# Substitutions in a nanobody designed against a DtxR family repressor

The target was an iron (metal) dependent repressor of the DtxR family, from Sharpea.

Target sequence: MEERHLTESEEDYLESVLMITKEKGVCHSVDIVNHLQHRKSSVSVALSKLEEKGYLRKEGRDIILSDAGMKAAMHVYERHLFFKNTLMELGIDENQAEEEACAIEHDISDDTFRRIQARVQELRGEQ

Starting nanobody, numbered sequentially: QVQLVESGGGLVQPGGSLRLSCAASGSISKYLAIGWYRQAPGKQRELVAHILGRVNTFYADSVKGRFTISRDNAKNTVYLQMNSLKPEDTAVYYCNEVRPRGYGDDDYVSEEYSSWGQGTQVTVSS

The two are predicted to dock like this:
């Protein structure tokens, strides 16, 4: 795969920046440390690599998604919420649904996700 | 259930300023990604700026340095401050949730923003 594809770890970081920003209004590295339970040094390295790749920038302590970073983060977040909510709708408890959604969201192609999403919407609309 | 209502447009001379408001009615998630778009006659609607949270902003190249987007969560309002206005900024301006190009719009979580409002007209003429 070419470098423009994000690793699971990179996607988790971008999604975390999005989620923290949505919740708190701004994202700092300590928020990511607390959210992902990763070491400060690991978070620092990951953020620097994502900045180098053009997915985010640092403005003082603020971590700002670029346009590309927002698109990537929202893509992962959309998949996460879709799978988590669908699993919970099937009766899976929230903690398990969260864990399994995270595992699924990185490994499924966009085409496959869109087909699943469309089918689920069709079934919900008919019921 | 949440609607976004645009206001603040008007007629202004080149070089002038206007401040647009995007007021949310009803309860919303904390920090939706909200964008300002514009549509000139005969052209497609284009994204002008967006904001996520309080500080995560993006601007189209045509407006960088002249426009500033901001959010006041206490008032449930997103603003677009437009300075140094040019005739080419003449358009109807709309606010809506930002949806990235290339993703489907079948968002099971964000059904609160379903359609475009009436917009607010900005006219820049000498």
């Amino acid at each position: 795969m070419e470098e423009r594809h994000l690793t699971e770890s990179e996607e988790d970081y971008l999604e975390s920046v999005l989620m923290i920003t949505k919740e708190k209004g701004v994202c700092h590295s300590v928020d990511i440390v607390n959210h992902l339970q990763h070491r400060k040094s690991s978070v620092s390295v990951a953020l620097s690599k994502l900045e180098e790749k053009g997915y985010l920038r640092k403005e003082g302590r603020d971590i700002i998604l670029s346009d590309a970073g927002m698109k990537a983060a929202m893509h992962v977040y959309e998949r996460h919420l879709f799978f988590k909510n669908t699993l919970m709708e099937l009766g899976i408890d929230e903690n398990q649904a969260e864990e399994e959604a995270c595992a699924i969201e990185h490994d499924i192609s966009d085409d496959t996700f869109r087909r699943i999403q469309a089918r689920v919407q069709e079934l919900r609309g008919e019921q | 259930q949440v609607q976004l209502v645009e206001s603040g447009g008007g007629l202004v001379q080149p070089g002038g300023s206007l401040r647009l408001s995007c007021a949310a009615s009803g309860s919303i998630s904390k920090y939706l990604a909200i964008g300002w778009y514009r549509q000139a006659p005969g052209k497609q609607r284009e994204l002008v700026a967006h904001i996520l949270g309080r500080v995560n902003t993006f601007y189209a190249d045509s407006v960088k340095g002249r426009f500033t987007i901001s959010r006041d969560n206490a008032k449930n309002t997103v603003y677009l401050q437009m300075n140094s206005l040019k005739p080419e900024d003449t358009a109807v301006y709309y606010c809506n949730e930002v949806r990235p190009r290339g993703y489907g719009d079948d968002d099971y979580v964000s059904e609160e923003y379903s359609s475009w409002g009436q917009g607010t007209q900005v006219t820049v003429s000498s």

All structures and binding outcomes described here were predicted by computation, and none came from an experiment.

Mutant 1. F58N with D105S appeared beneficial to predicted binding. In CDR2, F58 had rested against the target's D67, whereas the smaller, polar N58 hydrogen-bonded to the target's R57 and L65 backbone and touched its S66. Position 105, in CDR3, made no lasting contact either way. The new bonds were a plausible cause, though neither substitution was tried alone. This became the running best.

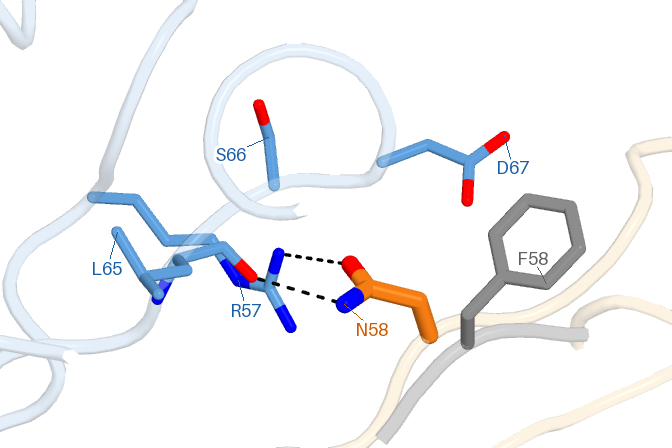
F58N near target R57, L65, S66 and D67, with the old side chain gray, the new one orange and target residues blue. Only one of the repeated predictions is pictured each time, with dashes for its possible hydrogen bonds; the text goes by what most predictions agree on, which may be fewer bonds.

Mutant 2. With L52V, predicted affinity fell sharply. L52, in CDR2, had lain against the target's helical residues L18, T21 and M70, and the mutant could not be placed reliably. Valine is a carbon shorter and may have underfilled this largely hydrophobic patch, at least with the surrounding loop as it was. It was dropped.

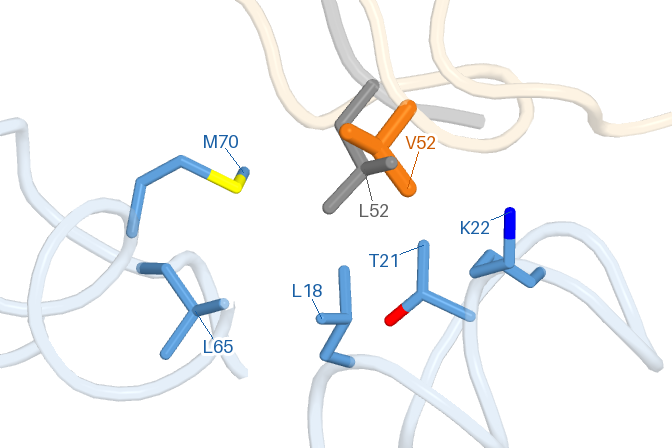
L52V near target L18, T21, K22 and M70.

Mutant 3. For Y31S with G53Q, modelled binding deteriorated greatly relative to the running best. The CDR1 residue Y31 had covered target K22 through G25, where a helix ends, and G53 in CDR2 had grazed target T21 and G25. No dependable complex emerged. Losing the broad ring or crowding the glycine's space could each have been responsible, and neither substitution was kept.

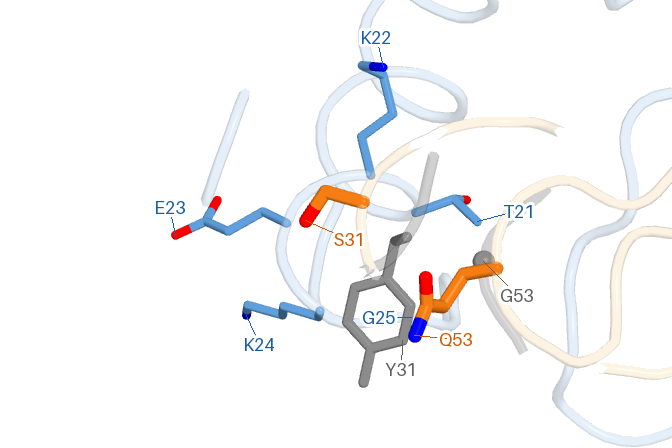
Y31S and G53Q, overlaid on the earlier pose, near target T21 to G25.

Mutant 4. Following Y31R, L52S and Y103P, computed binding was greatly reduced, and the mutant was discarded. It had no trustworthy pose. Arginine brought positive charge to a site beside target K22 and K24, serine removed most of the hydrophobic surface at 52, and proline replaced a CDR3 ring that had met target H75. Their separate effects remained unknown.

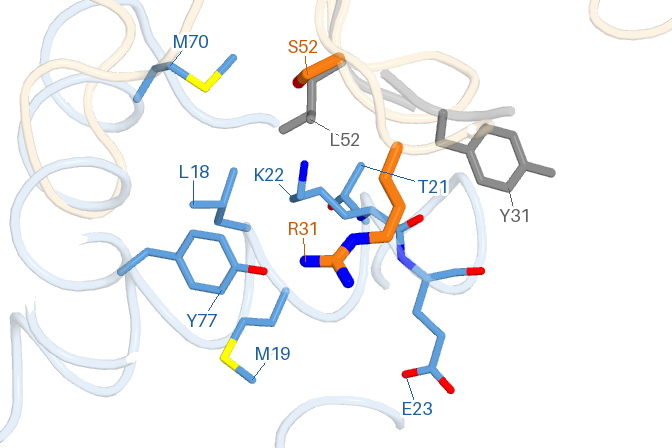
Y31R and L52S, overlaid on the earlier pose, near target L18, T21, K22, E23 and M70.

Mutant 5. R54S, V55I and N56F together were expected to weaken binding severely. In this stretch of CDR2, R54 had hydrogen-bonded to the backbone of target K24 and G25, V55 had touched target V26 and D62, and N56 had lain along the target's strand at I64 and L65, bonding to the L65 backbone. Serine has little reach and a phenyl ring cannot replace an amide's hydrogen bonding, but the mutant's uncertain pose prevented any division of blame. All three were dropped.

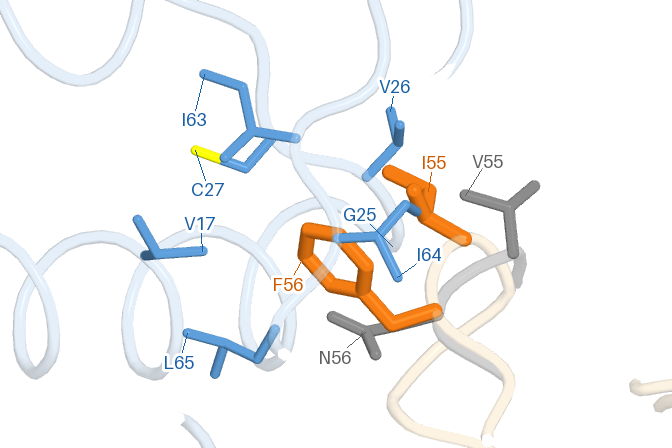
N56F and V55I, overlaid on the earlier pose, near target G25, V26, I64 and L65.

Mutant 6. L32A appeared to benefit binding in the prediction. L32, in CDR1, had made no lasting target contact, while alanine brushed target K22, and the nanobody's P100 gained contact with target E78. So light a touch hardly explained the gain, and removing bulk may instead have let the loops settle better. This became the running best.

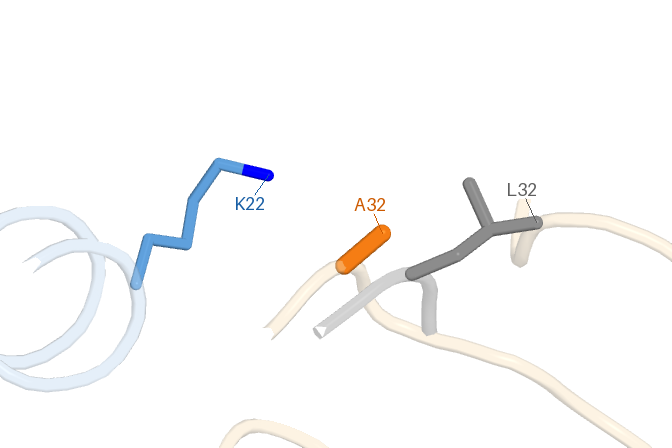
L32A near target K22.

Mutant 7. With L52F, N56Q and D107G, predicted affinity decreased steeply, and no reliable complex was found. Phenylalanine may have been too bulky for the target's L18, T21 and M70 patch, while glutamine lengthened the amide facing its strand. D107, in CDR3, had made no persistent contact, though glycine could have loosened the loop. The running best stood.

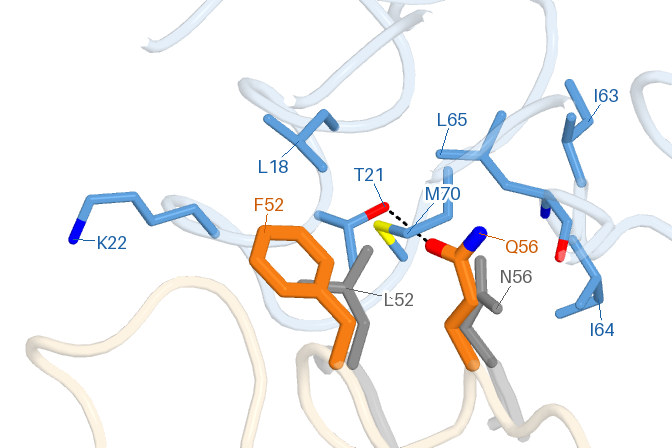
N56Q and L52F near target L18, T21, I64, L65 and M70.

Mutant 8. For N56Q alone, modelled binding deteriorated greatly. Glutamine preserved the contacts with target I64 and L65, including the backbone hydrogen bond, but its neighbours lost theirs. V55 left target V26 and D62, and the nanobody's T57 lost a backbone bond to target R57. In this setting the extra methylene seemed to displace the loop without compensation, and it was not kept.

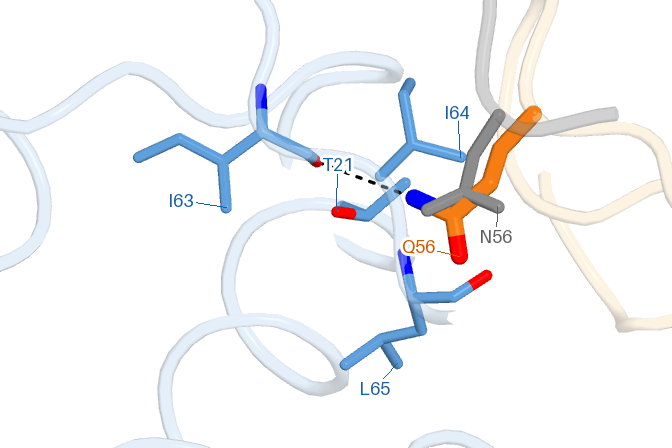
N56Q near target T21, I63, I64 and L65.

Mutant 9. Following L52V, N56Q and D106E, computed binding was enhanced, and this became the running best. The pose shifted, with V52 meeting target L18, T21 and K22, and Q56 adding target M70 to its strand contacts. V55 moved from target D62 to I64. The bonds to target R57 were lost, but N58 now bonded to target D67 and touched M70. Position 106, in CDR3, stayed clear of the target. L52V and N56Q had each scored poorly alone, so they may have complemented one another, the longer residue reaching the M70 that the shorter one vacated.

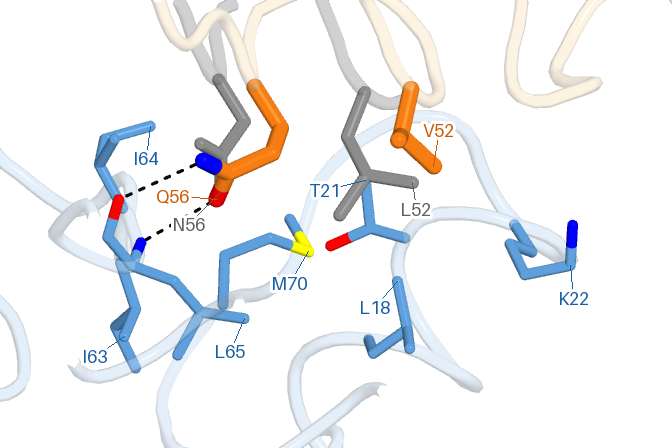
L52V and N56Q near target L18, T21, K22, I64, L65 and M70.

Mutant 10. N58F was expected to weaken binding greatly. Restoring phenylalanine exchanged a hydrogen bond to target D67 and a contact with M70 for a ring merely resting against D67. The nanobody's R101 also lost contact with target E78. An amide presumably suited the carboxylate better, which supported a role for N58 in mutant 1. Asparagine stayed.

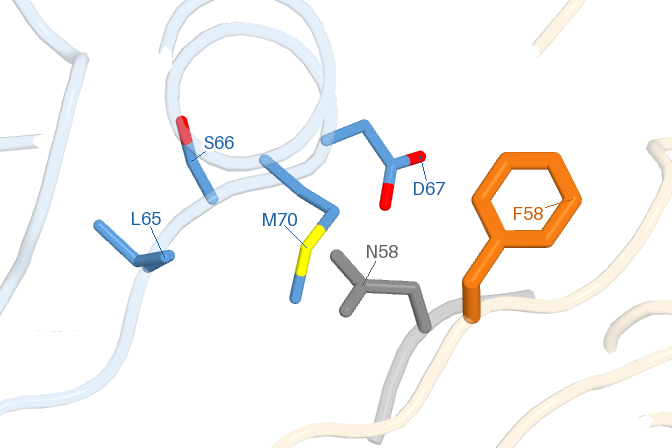
N58F near target L65, S66, D67 and M70.

Mutant 11. G104Y appeared detrimental to predicted binding. This CDR3 glycine had only skimmed target K71, whereas tyrosine lay against target K71 and H75 and hydrogen-bonded to E78 and R114. However, the nanobody's Q56 lost target I64. The added contacts did not explain the decline, which may have reflected strain in the loop or a poorer fit at the strand. Glycine stayed.

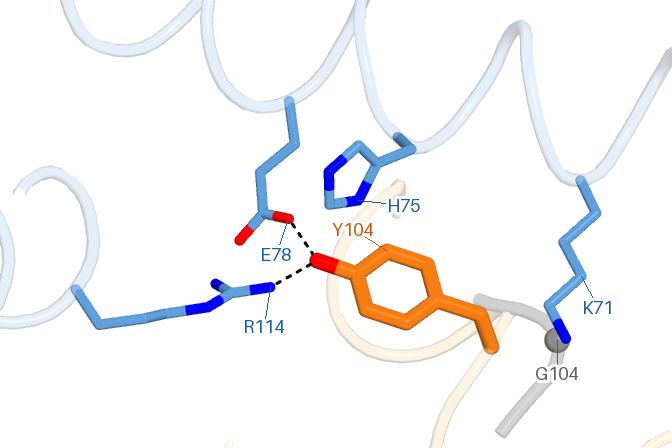
G104Y near target K71, H75, E78 and R114.

Mutant 12. With H50Y, predicted affinity dropped sharply. Both rings touched target M70 from CDR2, but with tyrosine the nanobody's N58 and Y103 lost M70 and its Q56 lost target I64. The larger ring probably held its neighbours away from a methionine they had shared. Histidine was retained.

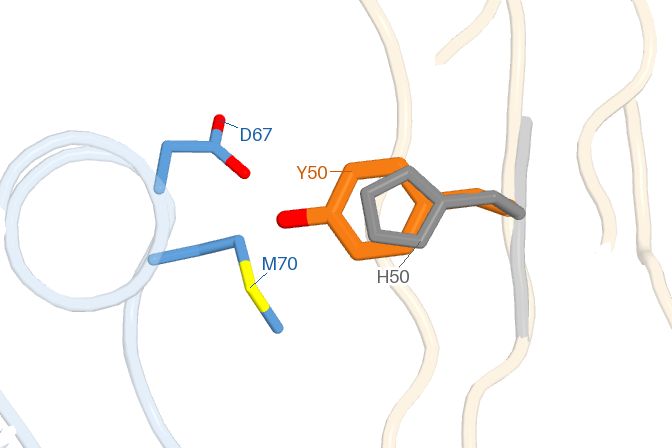
H50Y near target D67 and M70.

Mutant 13. For A33L with G53Y, modelled binding deteriorated greatly, leaving the running best in place. A33 in CDR1 had lightly touched target K22, as G53 had target T21 and G25. Both replacements added bulk close to the end of the target helix. Crowding was a reasonable inference, although no credible pose was available to show it.

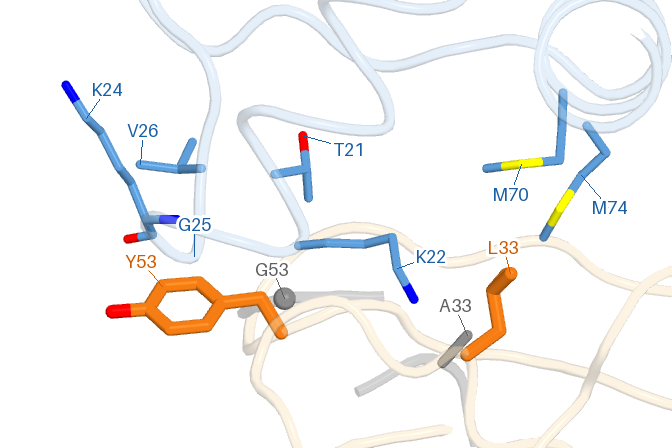
G53Y and A33L, overlaid on the earlier pose, near target T21, K22 and G25.

Mutant 14. Following Y59R, computed binding was much reduced, and the mutant could not be positioned with confidence. Y59, in CDR2, had made only glancing contact with target D67, and arginine might have paired with that acid. The contacts did not explain the loss; perhaps the tyrosine supported the nanobody's own structure. It was retained.

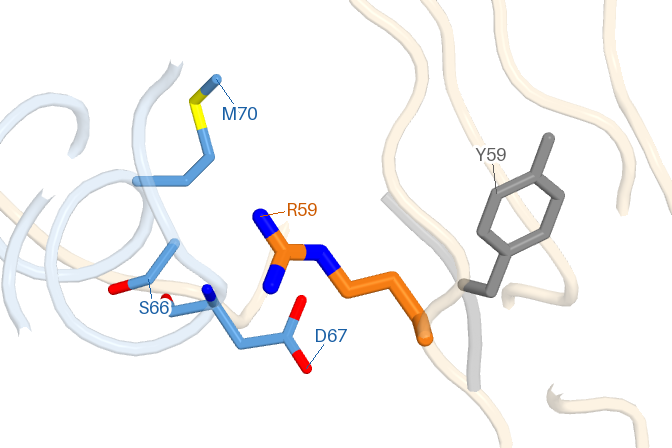
Y59R, overlaid on the earlier pose, near target S66, D67 and M70.

Mutant 15. V52L with Q56N was expected to weaken binding. The pose shifted, with L52 taking target M70 back from position 56. The bonds to target R57 returned, but N58 lost target D67 and M70, and V55 traded target I64 for D62. Because E106 was still present, this reversal pointed to the V52 and Q56 pair as a source of the gain in mutant 9. That pair stayed.

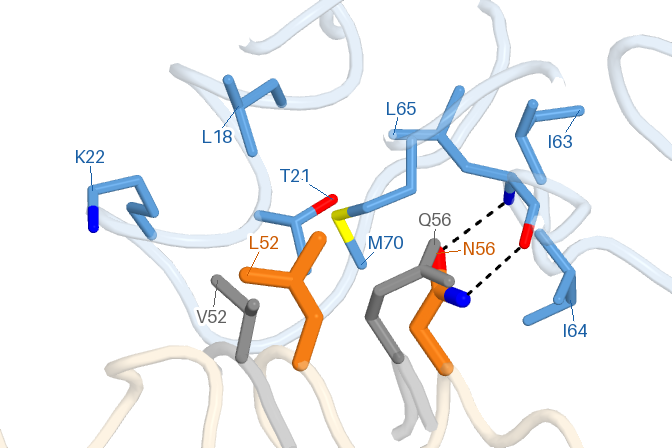
V52L and Q56N near target L18, T21, I64, L65 and M70.

Mutant 16. Y31F with G53K appeared highly detrimental to predicted binding and gave no dependable pose. Phenylalanine kept the ring that had covered target K22 through G25, losing only the hydroxyl. Lysine put length and positive charge near the target's own lysines, making it the likelier cause, though this was not isolated. Neither was kept.

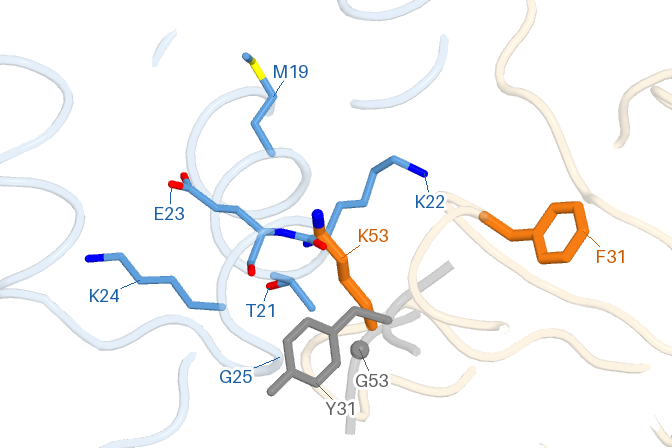
Y31F and G53K, overlaid on the earlier pose, near target T21 to G25.

Mutant 17. With V55S, R101N and G104F, predicted affinity fell steeply, and the mutant was set aside without a reliable pose. V55 had sat against the hydrophobic target residues V26 and I64, a poor setting for serine. R101, in CDR3, had touched target E78 and bonded to Q121, a span asparagine was unlikely to match. Position 104 again received a ring. Any of the three could have contributed.

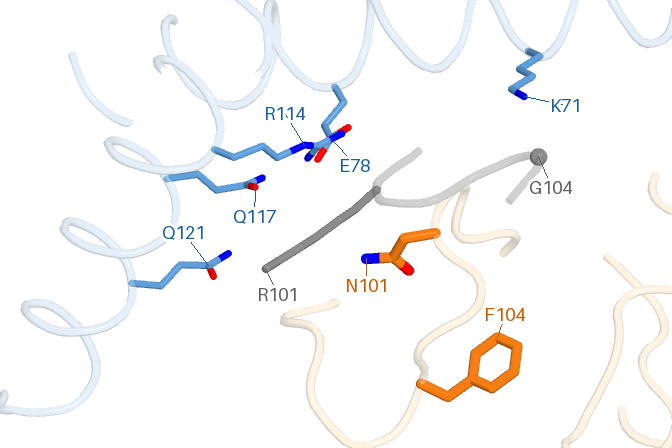
R101N and G104F, overlaid on the earlier pose, near target K71, E78, R114 and Q121.

Mutant 18. For R54S alone, modelled binding deteriorated greatly, and the pose became uncertain. R54 had bonded to the backbone of target K24 and G25 and lain against G25 and V26. Serine could in principle have kept the bond between the two backbones, so the loss suggested that the long arginine side chain mattered. R54 was retained.

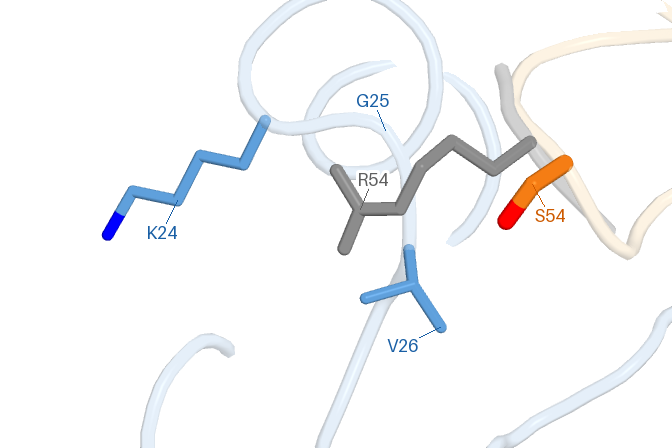
R54S, overlaid on the earlier pose, near target K24, G25 and V26.

The best design overall was mutant 9, carrying L32A, L52V, N56Q, F58N, D105S and D106E. Its modelled interface was confident, and its predicted binding was far better than that of the starting nanobody.

Final sequence: QVQLVESGGGLVQPGGSLRLSCAASGSISKYAAIGWYRQAPGKQRELVAHIVGRVQTNYADSVKGRFTISRDNAKNTVYLQMNSLKPEDTAVYYCNEVRPRGYGSEDYVSEEYSSWGQGTQVTVSS

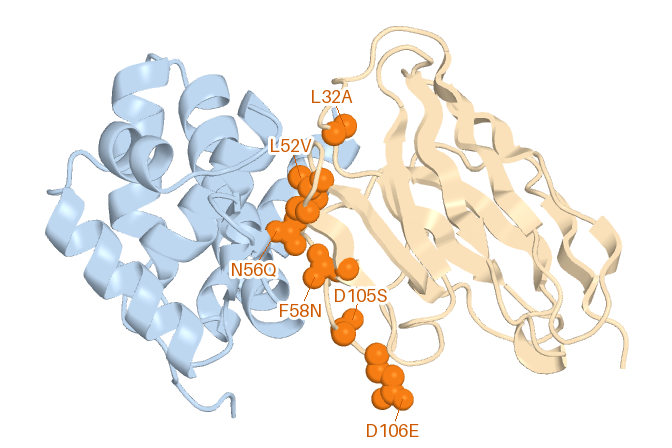
The whole final complex, with the target pale blue, the nanobody pale orange and side chains that differ from the start as orange spheres.

Against this target, the predictions favored an interface carried mainly by CDR2. They favored arginine at 54 against the backbone of target K24 and G25, a compact histidine at 50 against target M70, and a small amide at 58 for target D67. Positions 52 and 56 were best chosen together, with valine on target L18, T21 and K22 and glutamine reaching target I64, L65 and M70. Alanine was preferred to leucine at 32, and tyrosine to arginine at 59.

Other contacts persisted without being tested singly. The nanobody's Y31 covered the end of the target helix, V55 met target V26 and I64, and framework K64 formed a salt bridge with target D67. Its P100, R101 and Y103 lined the target helix from M70 to E78, with R101 also bonding to target Q121.

The predictions disfavored larger rings at 50 and 58, shortening R54, and changing 52 or 56 alone. They also favored keeping glycine at 53, although its replacements always came with other substitutions, and at 104, where extra contacts did not bring better predicted binding.